The target was a bacterial thioesterase.

Target sequence: MLAKLPMAYLAGLRIATLTSELASVTIPYKYINKNPFNSIYFACLSMAAELSTGALCMMYVYRAHPAISMLVVHMEADFTKKAVGTITFTCQDGQLIQQAVETTKAAGQGVTVTATSIGTDERGEQVAIFRYTWSLKAKTGS

Starting antibody Fv, numbered sequentially along each chain: VH: QVQLQESGPGLVKPSQTLSLTCSFSGFSLSDSQYSVGWIRQPSGKGLEWLAHIFSSGAKLYNPSLKSRLTISKDTSKNQVSLKITSVTAADTAVYFCARRNLKLRALDSWGQGTLVTVSS VL: DIQMTQSTSSLSASVGDRVTITCRASQSVDNYLNWYQQKPGKAVKLLIYWASNLESGVPSRFSGSGSGTDYTLTISSLQQEDFATYFCQQSFFIHWTFGQGTKLEIK

A model of the two together, with the target as the first chain:
Amino acid sequence: MLAKLPMAYLAGLRIATLTSELASVTIPYKYINKNPFNSIYFACLSMAAELSTGALCMMYVYRAHPAISMLVVHMEADFTKKAVGTITFTCQDGQLIQQAVETTKAAGQGVTVTATSIGTDERGEQVAIFRYTWSLKAKTGS
Amino acid sequence: QVQLQESGPGLVKPSQTLSLTCSFSGFSLSDSQYSVGWIRQPSGKGLEWLAHIFSSGAKLYNPSLKSRLTISKDTSKNQVSLKITSVTAADTAVYFCARRNLKLRALDSWGQGTLVTVSS
Amino acid sequence: DIQMTQSTSSLSASVGDRVTITCRASQSVDNYLNWYQQKPGKAVKLLIYWASNLESGVPSRFSGSGSGTDYTLTISSLQQEDFATYFCQQSFFIHWTFGQGTKLEIK
């Protein structure tokens, strides 16, 4: 997975958990990820949050019959605390994403699903909340 | 019928470890739609979420209590356990286990609760 | 953490009354707001999920409404079995939090 995401690899993102229910992605505090204020650059936080939602989507669409395309069509974020140390982004919307995949397979039309990823610091306190809207569409003739 | 039932020691001395077990029927933690967590209520007070465990074995803890909590499951026995170390009088409460329905993001089935008193 | 505030801790009402219980979140919870009923000696019961959806087996006199930070539970015509404590709870954020409860007492 990270072999196809060189920026995520360079930033040190790791998929810590990937199950049917949830995905979590860690991002470390390090030189290439830092902002001028000694915390993690917000674009790097966004990349980690996106991966936590996208990993769940990829898990459910991987080798699906028919094949399913996936694309982010909207995102929004709230930053609630300075992001210092290693941050873990967790998306708990595995069942919501699974339902969206089954819906596009049954209907043959594109569907959207908004997945929420919450970033927590090493003390378990929330630092950011991201919402990623994915467009999923079962392909004809795949 | 979905049923959950808590069992615990009733009385625990300060500084000891409180161990609780939730036994349930009518669903399985092999079903990824469901997961189980623990909530407590001190007398005359509100509800406080403690810990949660998913069918995958992934765990969530209340950060204010995280260092003292351990949640585990035995899927084949339909049981979830909670340990709270170094208890004090502040840990006196009714302890509930409850099932999370992951599609609803709600606790759709609860046990009746078990009272645990921390006293010398 | 997100604080859930139920401004009224106790209400007195009579059978047949219309009752409204309020809940305010310190930040928007995007309609991930649940309502529960608690009676002494009984298991807590889910009434409403996603702010307004009635759980299976719950009488239609119960309804939920609201959005953003402000939510309400309404009982359209109070029955004897409805005297209980009612809790709101948010499931939007990773740390689930409950309101302190509103006790509904017989007048």

All structures were generated by a model, and every effect on binding was predicted from them rather than measured.

## Step 1: Heavy-chain S56R

The first mutation put a long, positively charged arginine in place of heavy-chain S56, a CDR-H2 residue that lay against target T19 and hydrogen-bonded to target E21. The model's output for S56R was impaired binding, so the starting design remained the template, the best design so far and the basis for the next step.

The arginine could not be placed reliably. A nearby glutamate might seem to invite a positive charge, but the serine's small size and short-range hydrogen bond probably mattered more.

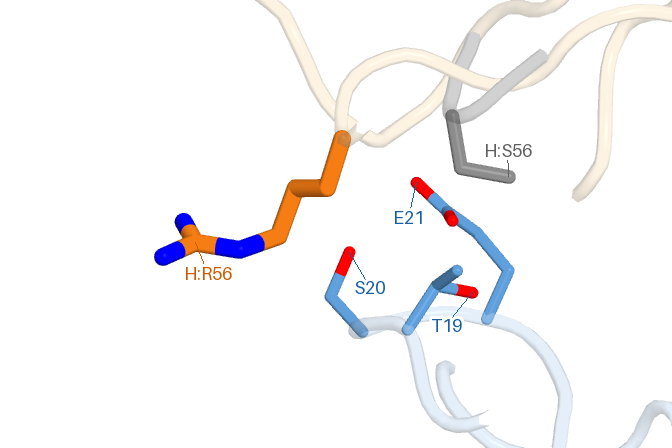
Heavy-chain S56R beside target T19, S20 and E21, with the old side chain in gray, the new one in orange and target residues in blue. The close-ups each come from a single predicted structure, whose polar contacts are dashed; the text follows the consensus of the predictions, so the two can differ.

## Step 2: Light-chain F92N

Light-chain F92, in CDR-L3, rested on the target's strand residues T116 and I129, and F92N exchanged its ring for a small polar amide. Due to this mutation, the predicted interaction was undermined, and the template was kept.

No dependable pose emerged. Asparagine was probably a poor cover for a patch built from an isoleucine and a threonine, both of which offer nonpolar surface.

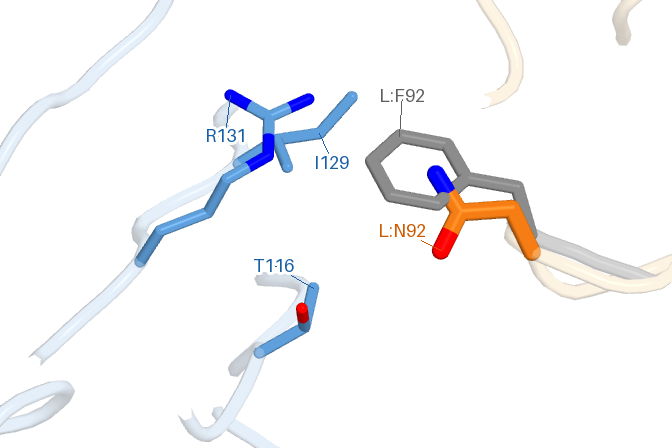
Light-chain F92N, laid onto the template's pose, near target T116, I129 and R131.

## Step 3: Heavy-chain S56T

S56T kept a hydroxyl at heavy-chain position 56, where serine met target T19 and E21, and added a methyl group. Its effect was to lower the predicted affinity, so serine stayed.

The new contacts were uncertain. Threonine branches close to the backbone, which may have crowded the site or turned the hydroxyl away from E21. Together with S56R, this suggested little room for anything larger than serine.

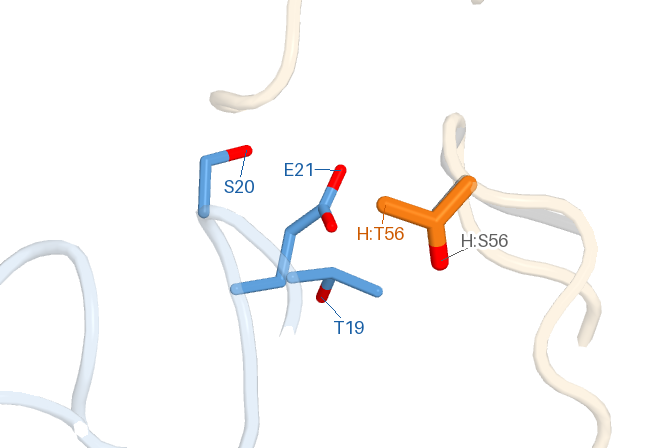
Heavy-chain S56T, laid onto the template's pose, near target T19, S20 and E21.

## Step 4: Heavy-chain S32P

In CDR-H1, heavy-chain S32 hydrogen-bonded to Q95 on a target helix, and this step changed it to proline. Relative to the template, S32P made the antibody a poorer predicted binder and was dropped.

The model did not settle on a bound arrangement. Proline lacks both a hydroxyl and a backbone NH and restricts loop shape, so either lost hydrogen bonding or a distorted loop could have been responsible.

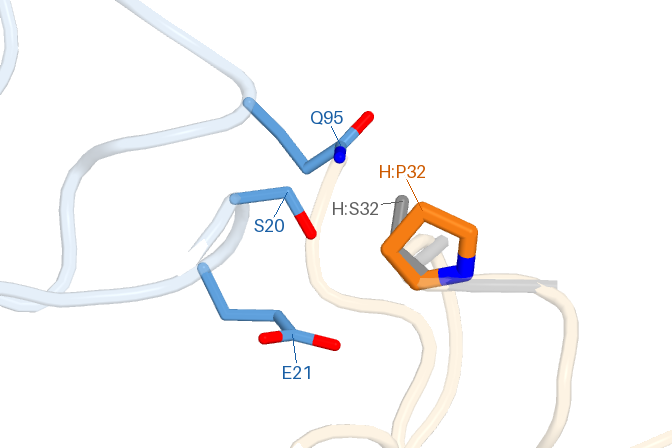
Heavy-chain S32P, superimposed on the template's pose, with target S20, E21 and Q95.

## Step 5: Heavy-chain F54V + light-chain F93N

Two aromatic rings were replaced together, by valine and asparagine respectively. Heavy-chain F54 in CDR-H2 had leaned on target E21 and L22, and light-chain F93 in CDR-L3 on target Q126 and I129. For this pair the model returned impaired binding, and both phenylalanines were retained.

Neither new residue could be located with confidence. A loss of buried nonpolar surface was a plausible cause, although the cost could not be divided between the two sites.

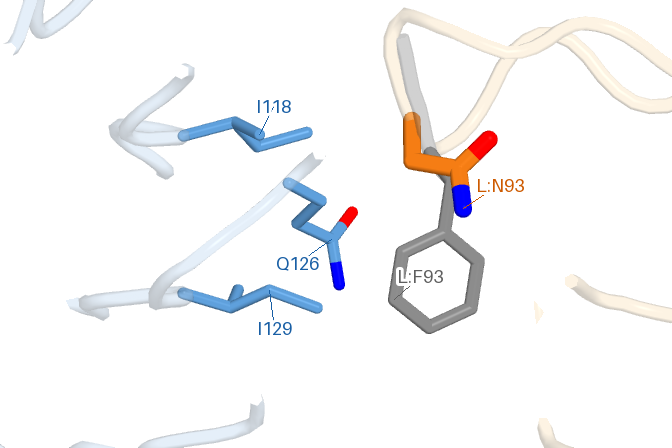
Light-chain F93N with target I118, Q126 and I129.

## Step 6: Heavy-chain R105K

Heavy-chain R105, in CDR-H3, formed a salt bridge with target D93, and R105K preserved its positive charge. With lysine there, the modelled interaction was undermined, leaving the template unchanged.

The variant's pose was unresolved, but charge alone was apparently insufficient. Arginine reaches farther than lysine, and its flat guanidinium group can give a carboxylate paired hydrogen bonds.

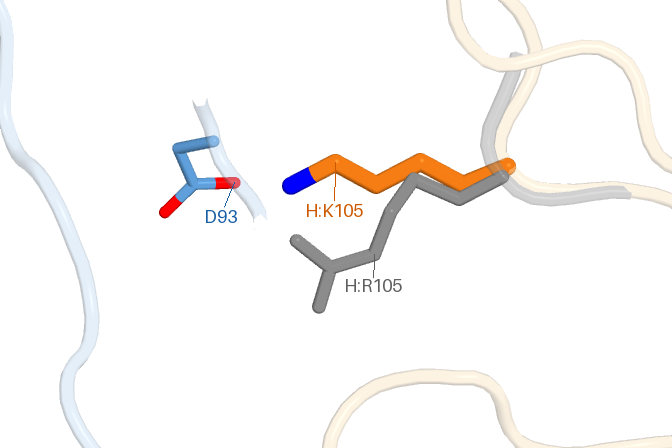
Heavy-chain R105K, laid onto the template's pose, beside target D93.

## Step 7: Heavy-chain F54Y + light-chain F92L

F54Y added a hydroxyl to the heavy-chain ring that touched target E21 and L22, while F92L put leucine in place of the light-chain ring over target T116 and I129. Together they lowered the computed affinity, and the pair was set aside.

There was no trustworthy pose to inspect. The hydroxyl might have been hard to accommodate, or the leucine might have covered less surface, and this step could not distinguish the two.

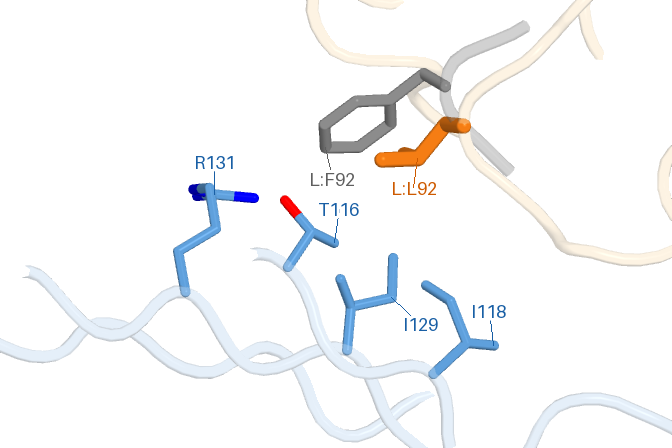
Light-chain F92L with target T116, I118, I129 and R131.

## Step 8: Heavy-chain K103Y + light-chain I94L

Heavy-chain K103 in CDR-H3, which only grazed target Q95 and Q99, became tyrosine. Light-chain I94 in CDR-L3, which just brushed target Q92 and I118, became leucine. Compared with the template, the result was a better predicted binder, and it became the new template.

Y103 lay against Q95, L96 and Q99 on the target helix, and L94 settled onto the target's strand residues T90 and I118. Turning marginal contacts into close packing probably explained the gain, though neither mutation could be credited alone.

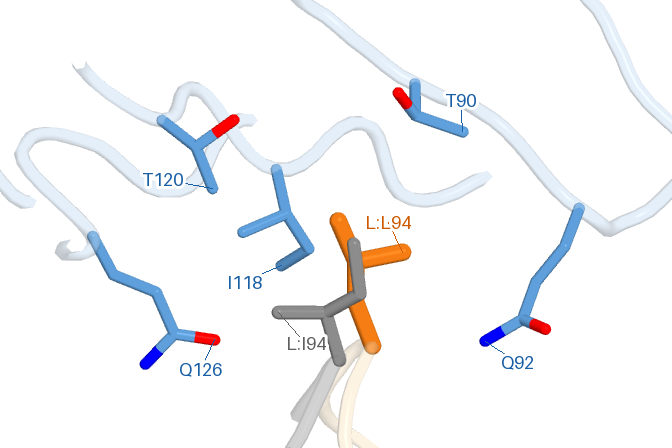
Light-chain I94L among target T90, Q92, I118, T120 and Q126.

## Step 9: Heavy-chain L104R

Heavy-chain L104, in CDR-H3, had no lasting contact with the target and was changed to arginine. The model reported improved binding for L104R, which was carried forward.

R104 made no consistent contact either, so the contacts did not explain the result. An indirect effect on loop shape or overall charge was possible.

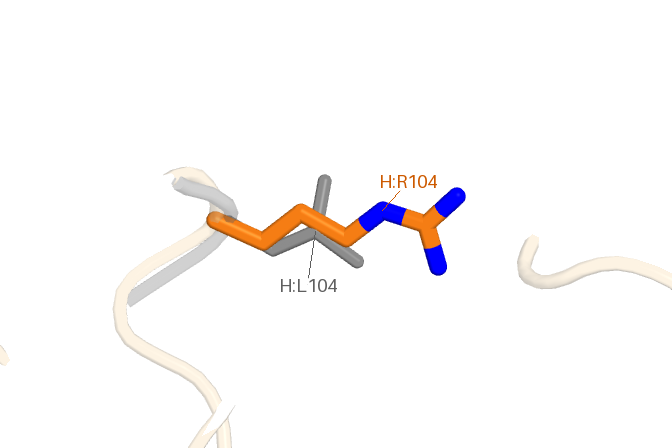
Heavy-chain L104R, with no target residue close enough to be drawn.

## Step 10: Light-chain F93R

In this template, light-chain F93 covered target I118, Q126 and I129, and F93R replaced the ring with a charged side chain. Owing to this mutation, the predicted interaction was severely undermined, and phenylalanine stayed.

The model gave no reliable placement for arginine. A charged group is costly to strip of water, and the two isoleucines would have offered little compensation for that or for the lost ring.

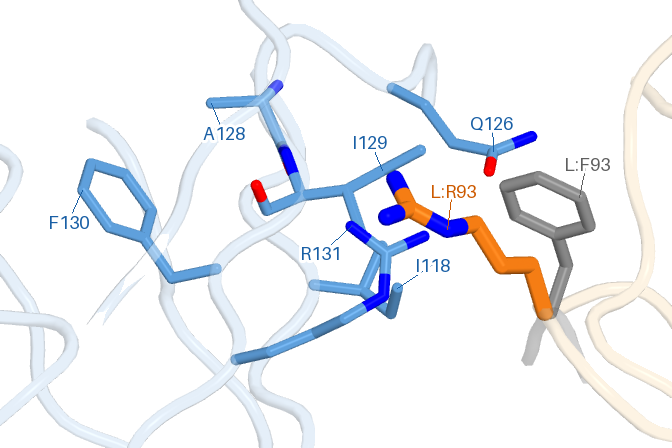
Light-chain F93R, superimposed on the template's pose, near target I118, Q126, A128, I129, F130 and R131.

## Step 11: Heavy-chain S32K + L60P + R100N + light-chain F93G

Four positions changed at once. Heavy-chain S32 had hydrogen-bonded to target Q95, including by a backbone bond, while heavy-chain L60 in CDR-H2 and R100 in CDR-H3 only skimmed target Q92. Light-chain F93 had rested on target I118, Q126 and I129. The combination sharply lowered the expected affinity and was discarded.

The bound geometry was left in doubt. Removing the F93 side chain fitted the earlier losses involving that position, but a loop proline or altered polar contacts could also have contributed.

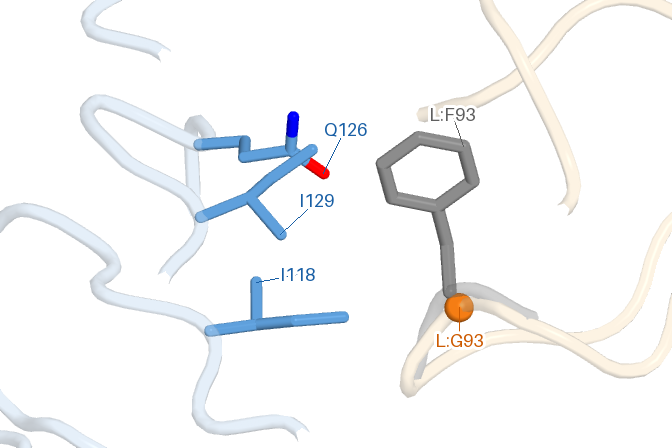
Light-chain F93G with target I118, Q126 and I129.

## Step 12: Heavy-chain Y103L

Heavy-chain Y103 spanned target Q95, L96 and Q99, and Y103L substituted a smaller, aliphatic side chain. Relative to the template, this made a better predicted binder, and leucine was adopted.

L103 packed against Q95 and L96 but no longer against Q99, so wider contact was not the explanation. Leucine may have fitted more comfortably beside target L96 in this particular background.

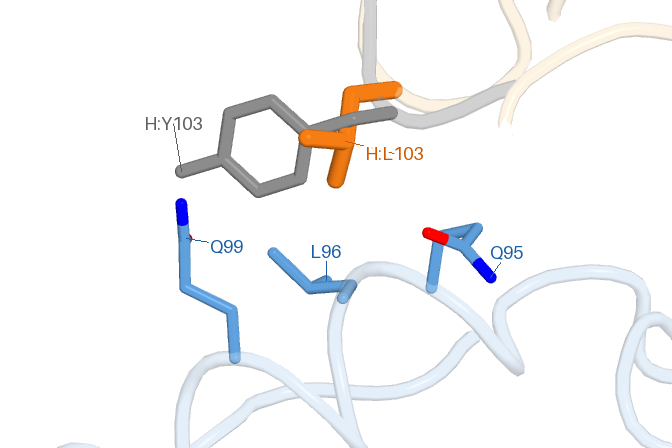
Heavy-chain Y103L beside target Q95, L96 and Q99.

## Step 13: Heavy-chain Q33N + S55A + L102N + light-chain F92L

Heavy-chain Q33 in CDR-H1 had scarcely reached target Q95. Heavy-chain S55 in CDR-H2 had made backbone and side-chain hydrogen bonds with target E21, and heavy-chain L102 in CDR-H3 had pressed on target E21 and Q95. Light-chain F92 had covered target T116 and I129. The model's output for the four mutations was improved binding, and all entered the template.

N33 remained marginal, A55 kept only the backbone bond to E21, N102 packed only against Q95, and L92 retained both of the ring's partners. Elsewhere, heavy-chain S32 gained packing against target E21, and light-chain L94 gained a backbone hydrogen bond to target Q126. A small resettling of the loops may have outweighed the lost contacts, but no mutation was isolated. F92L had also been part of the unfavorable pair in step 7, which suggested that heavy-chain F54Y or the different background accounted for that loss.

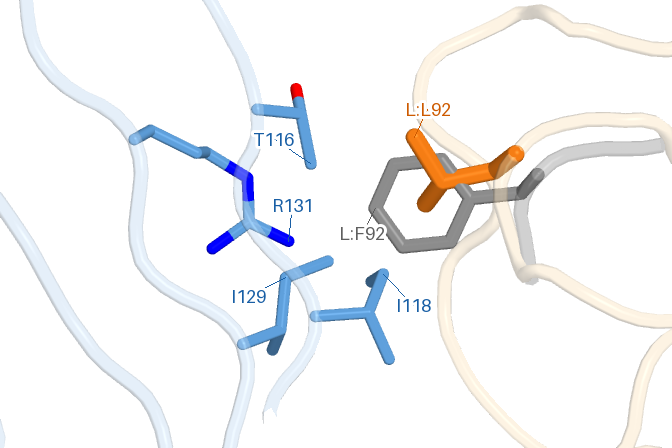
Light-chain F92L near target T116, I118, I129 and R131.

## Step 14: Heavy-chain L103Y

Heavy-chain L103 by now touched target Q99 as well as Q95 and L96, and L103Y restored tyrosine there. The predicted interaction was essentially undisturbed, so the template kept leucine.

Y103 met the same target residues. Both side chains apparently suited the helix, and leucine's advantage in step 12 seemed to depend on the surrounding sequence.

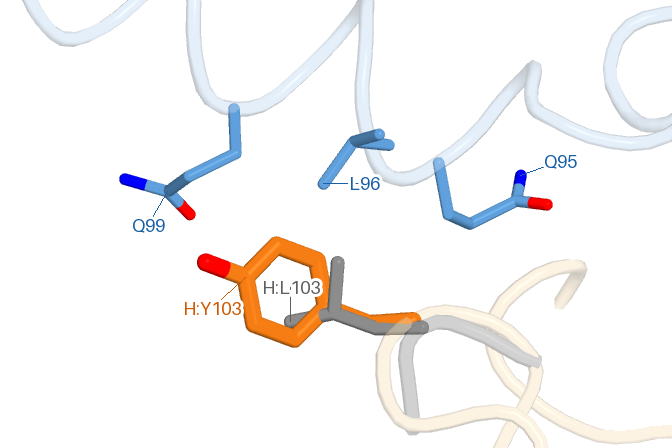
Heavy-chain L103Y beside target Q95, L96 and Q99.

## The resulting design

The best design was the template from step 13, predicted to bind far better than the start and modelled with a confident interface. It carried heavy-chain Q33N + S55A + L102N + K103L + L104R and light-chain F92L + I94L.

Final sequence: VH: QVQLQESGPGLVKPSQTLSLTCSFSGFSLSDSNYSVGWIRQPSGKGLEWLAHIFASGAKLYNPSLKSRLTISKDTSKNQVSLKITSVTAADTAVYFCARRNNLRRALDSWGQGTLVTVSS VL: DIQMTQSTSSLSASVGDRVTITCRASQSVDNYLNWYQQKPGKAVKLLIYWASNLESGVPSRFSGSGSGTDYTLTISSLQQEDFATYFCQQSLFLHWTFGQGTKLEIK

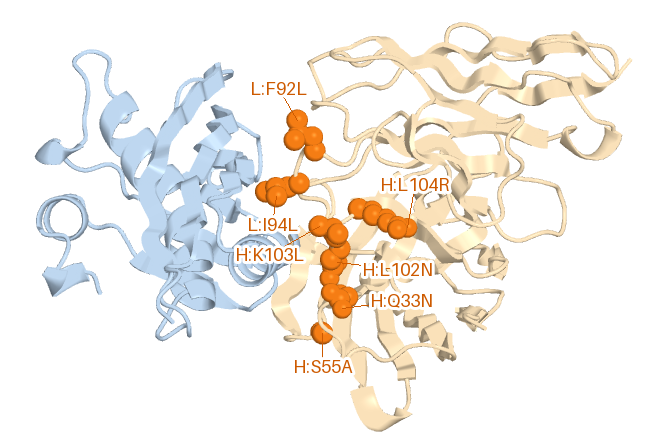
The whole final complex, with the target in pale blue, the antibody in pale orange and the side chains that differ from the start as orange spheres.

## What the predictions favored

The predictions favored nonpolar packing in two areas. On the target's strands, light-chain L92, F93 and L94 together covered T90, T116, I118 and I129. Position 92 appeared to accept phenylalanine or leucine, whereas every variant lacking F93 fared worse. On the target helix, Q95, L96 and Q99 were well served by leucine or tyrosine at heavy-chain 103.

Around these patches, the favored polar contacts were specific: a small serine at heavy-chain 56 for target E21, serine at heavy-chain 32 for target Q95, and arginine at heavy-chain 105 for target D93. The final model also paired heavy-chain F54 with target E21, heavy-chain R100 with target Q92, and light-chain D30 with target R131, although none was tested alone. Arginine was preferred to leucine at heavy-chain 104 without a steady contact.

The predictions argued against asparagine at light-chain 92, charge or loss of the ring at light-chain 93, added bulk at heavy-chain 56 and proline at heavy-chain 32. Even the conservative heavy-chain mutations S56T and R105K were unfavorable, suggesting that this target's acidic residues needed partners of the proper shape as well as the proper chemistry.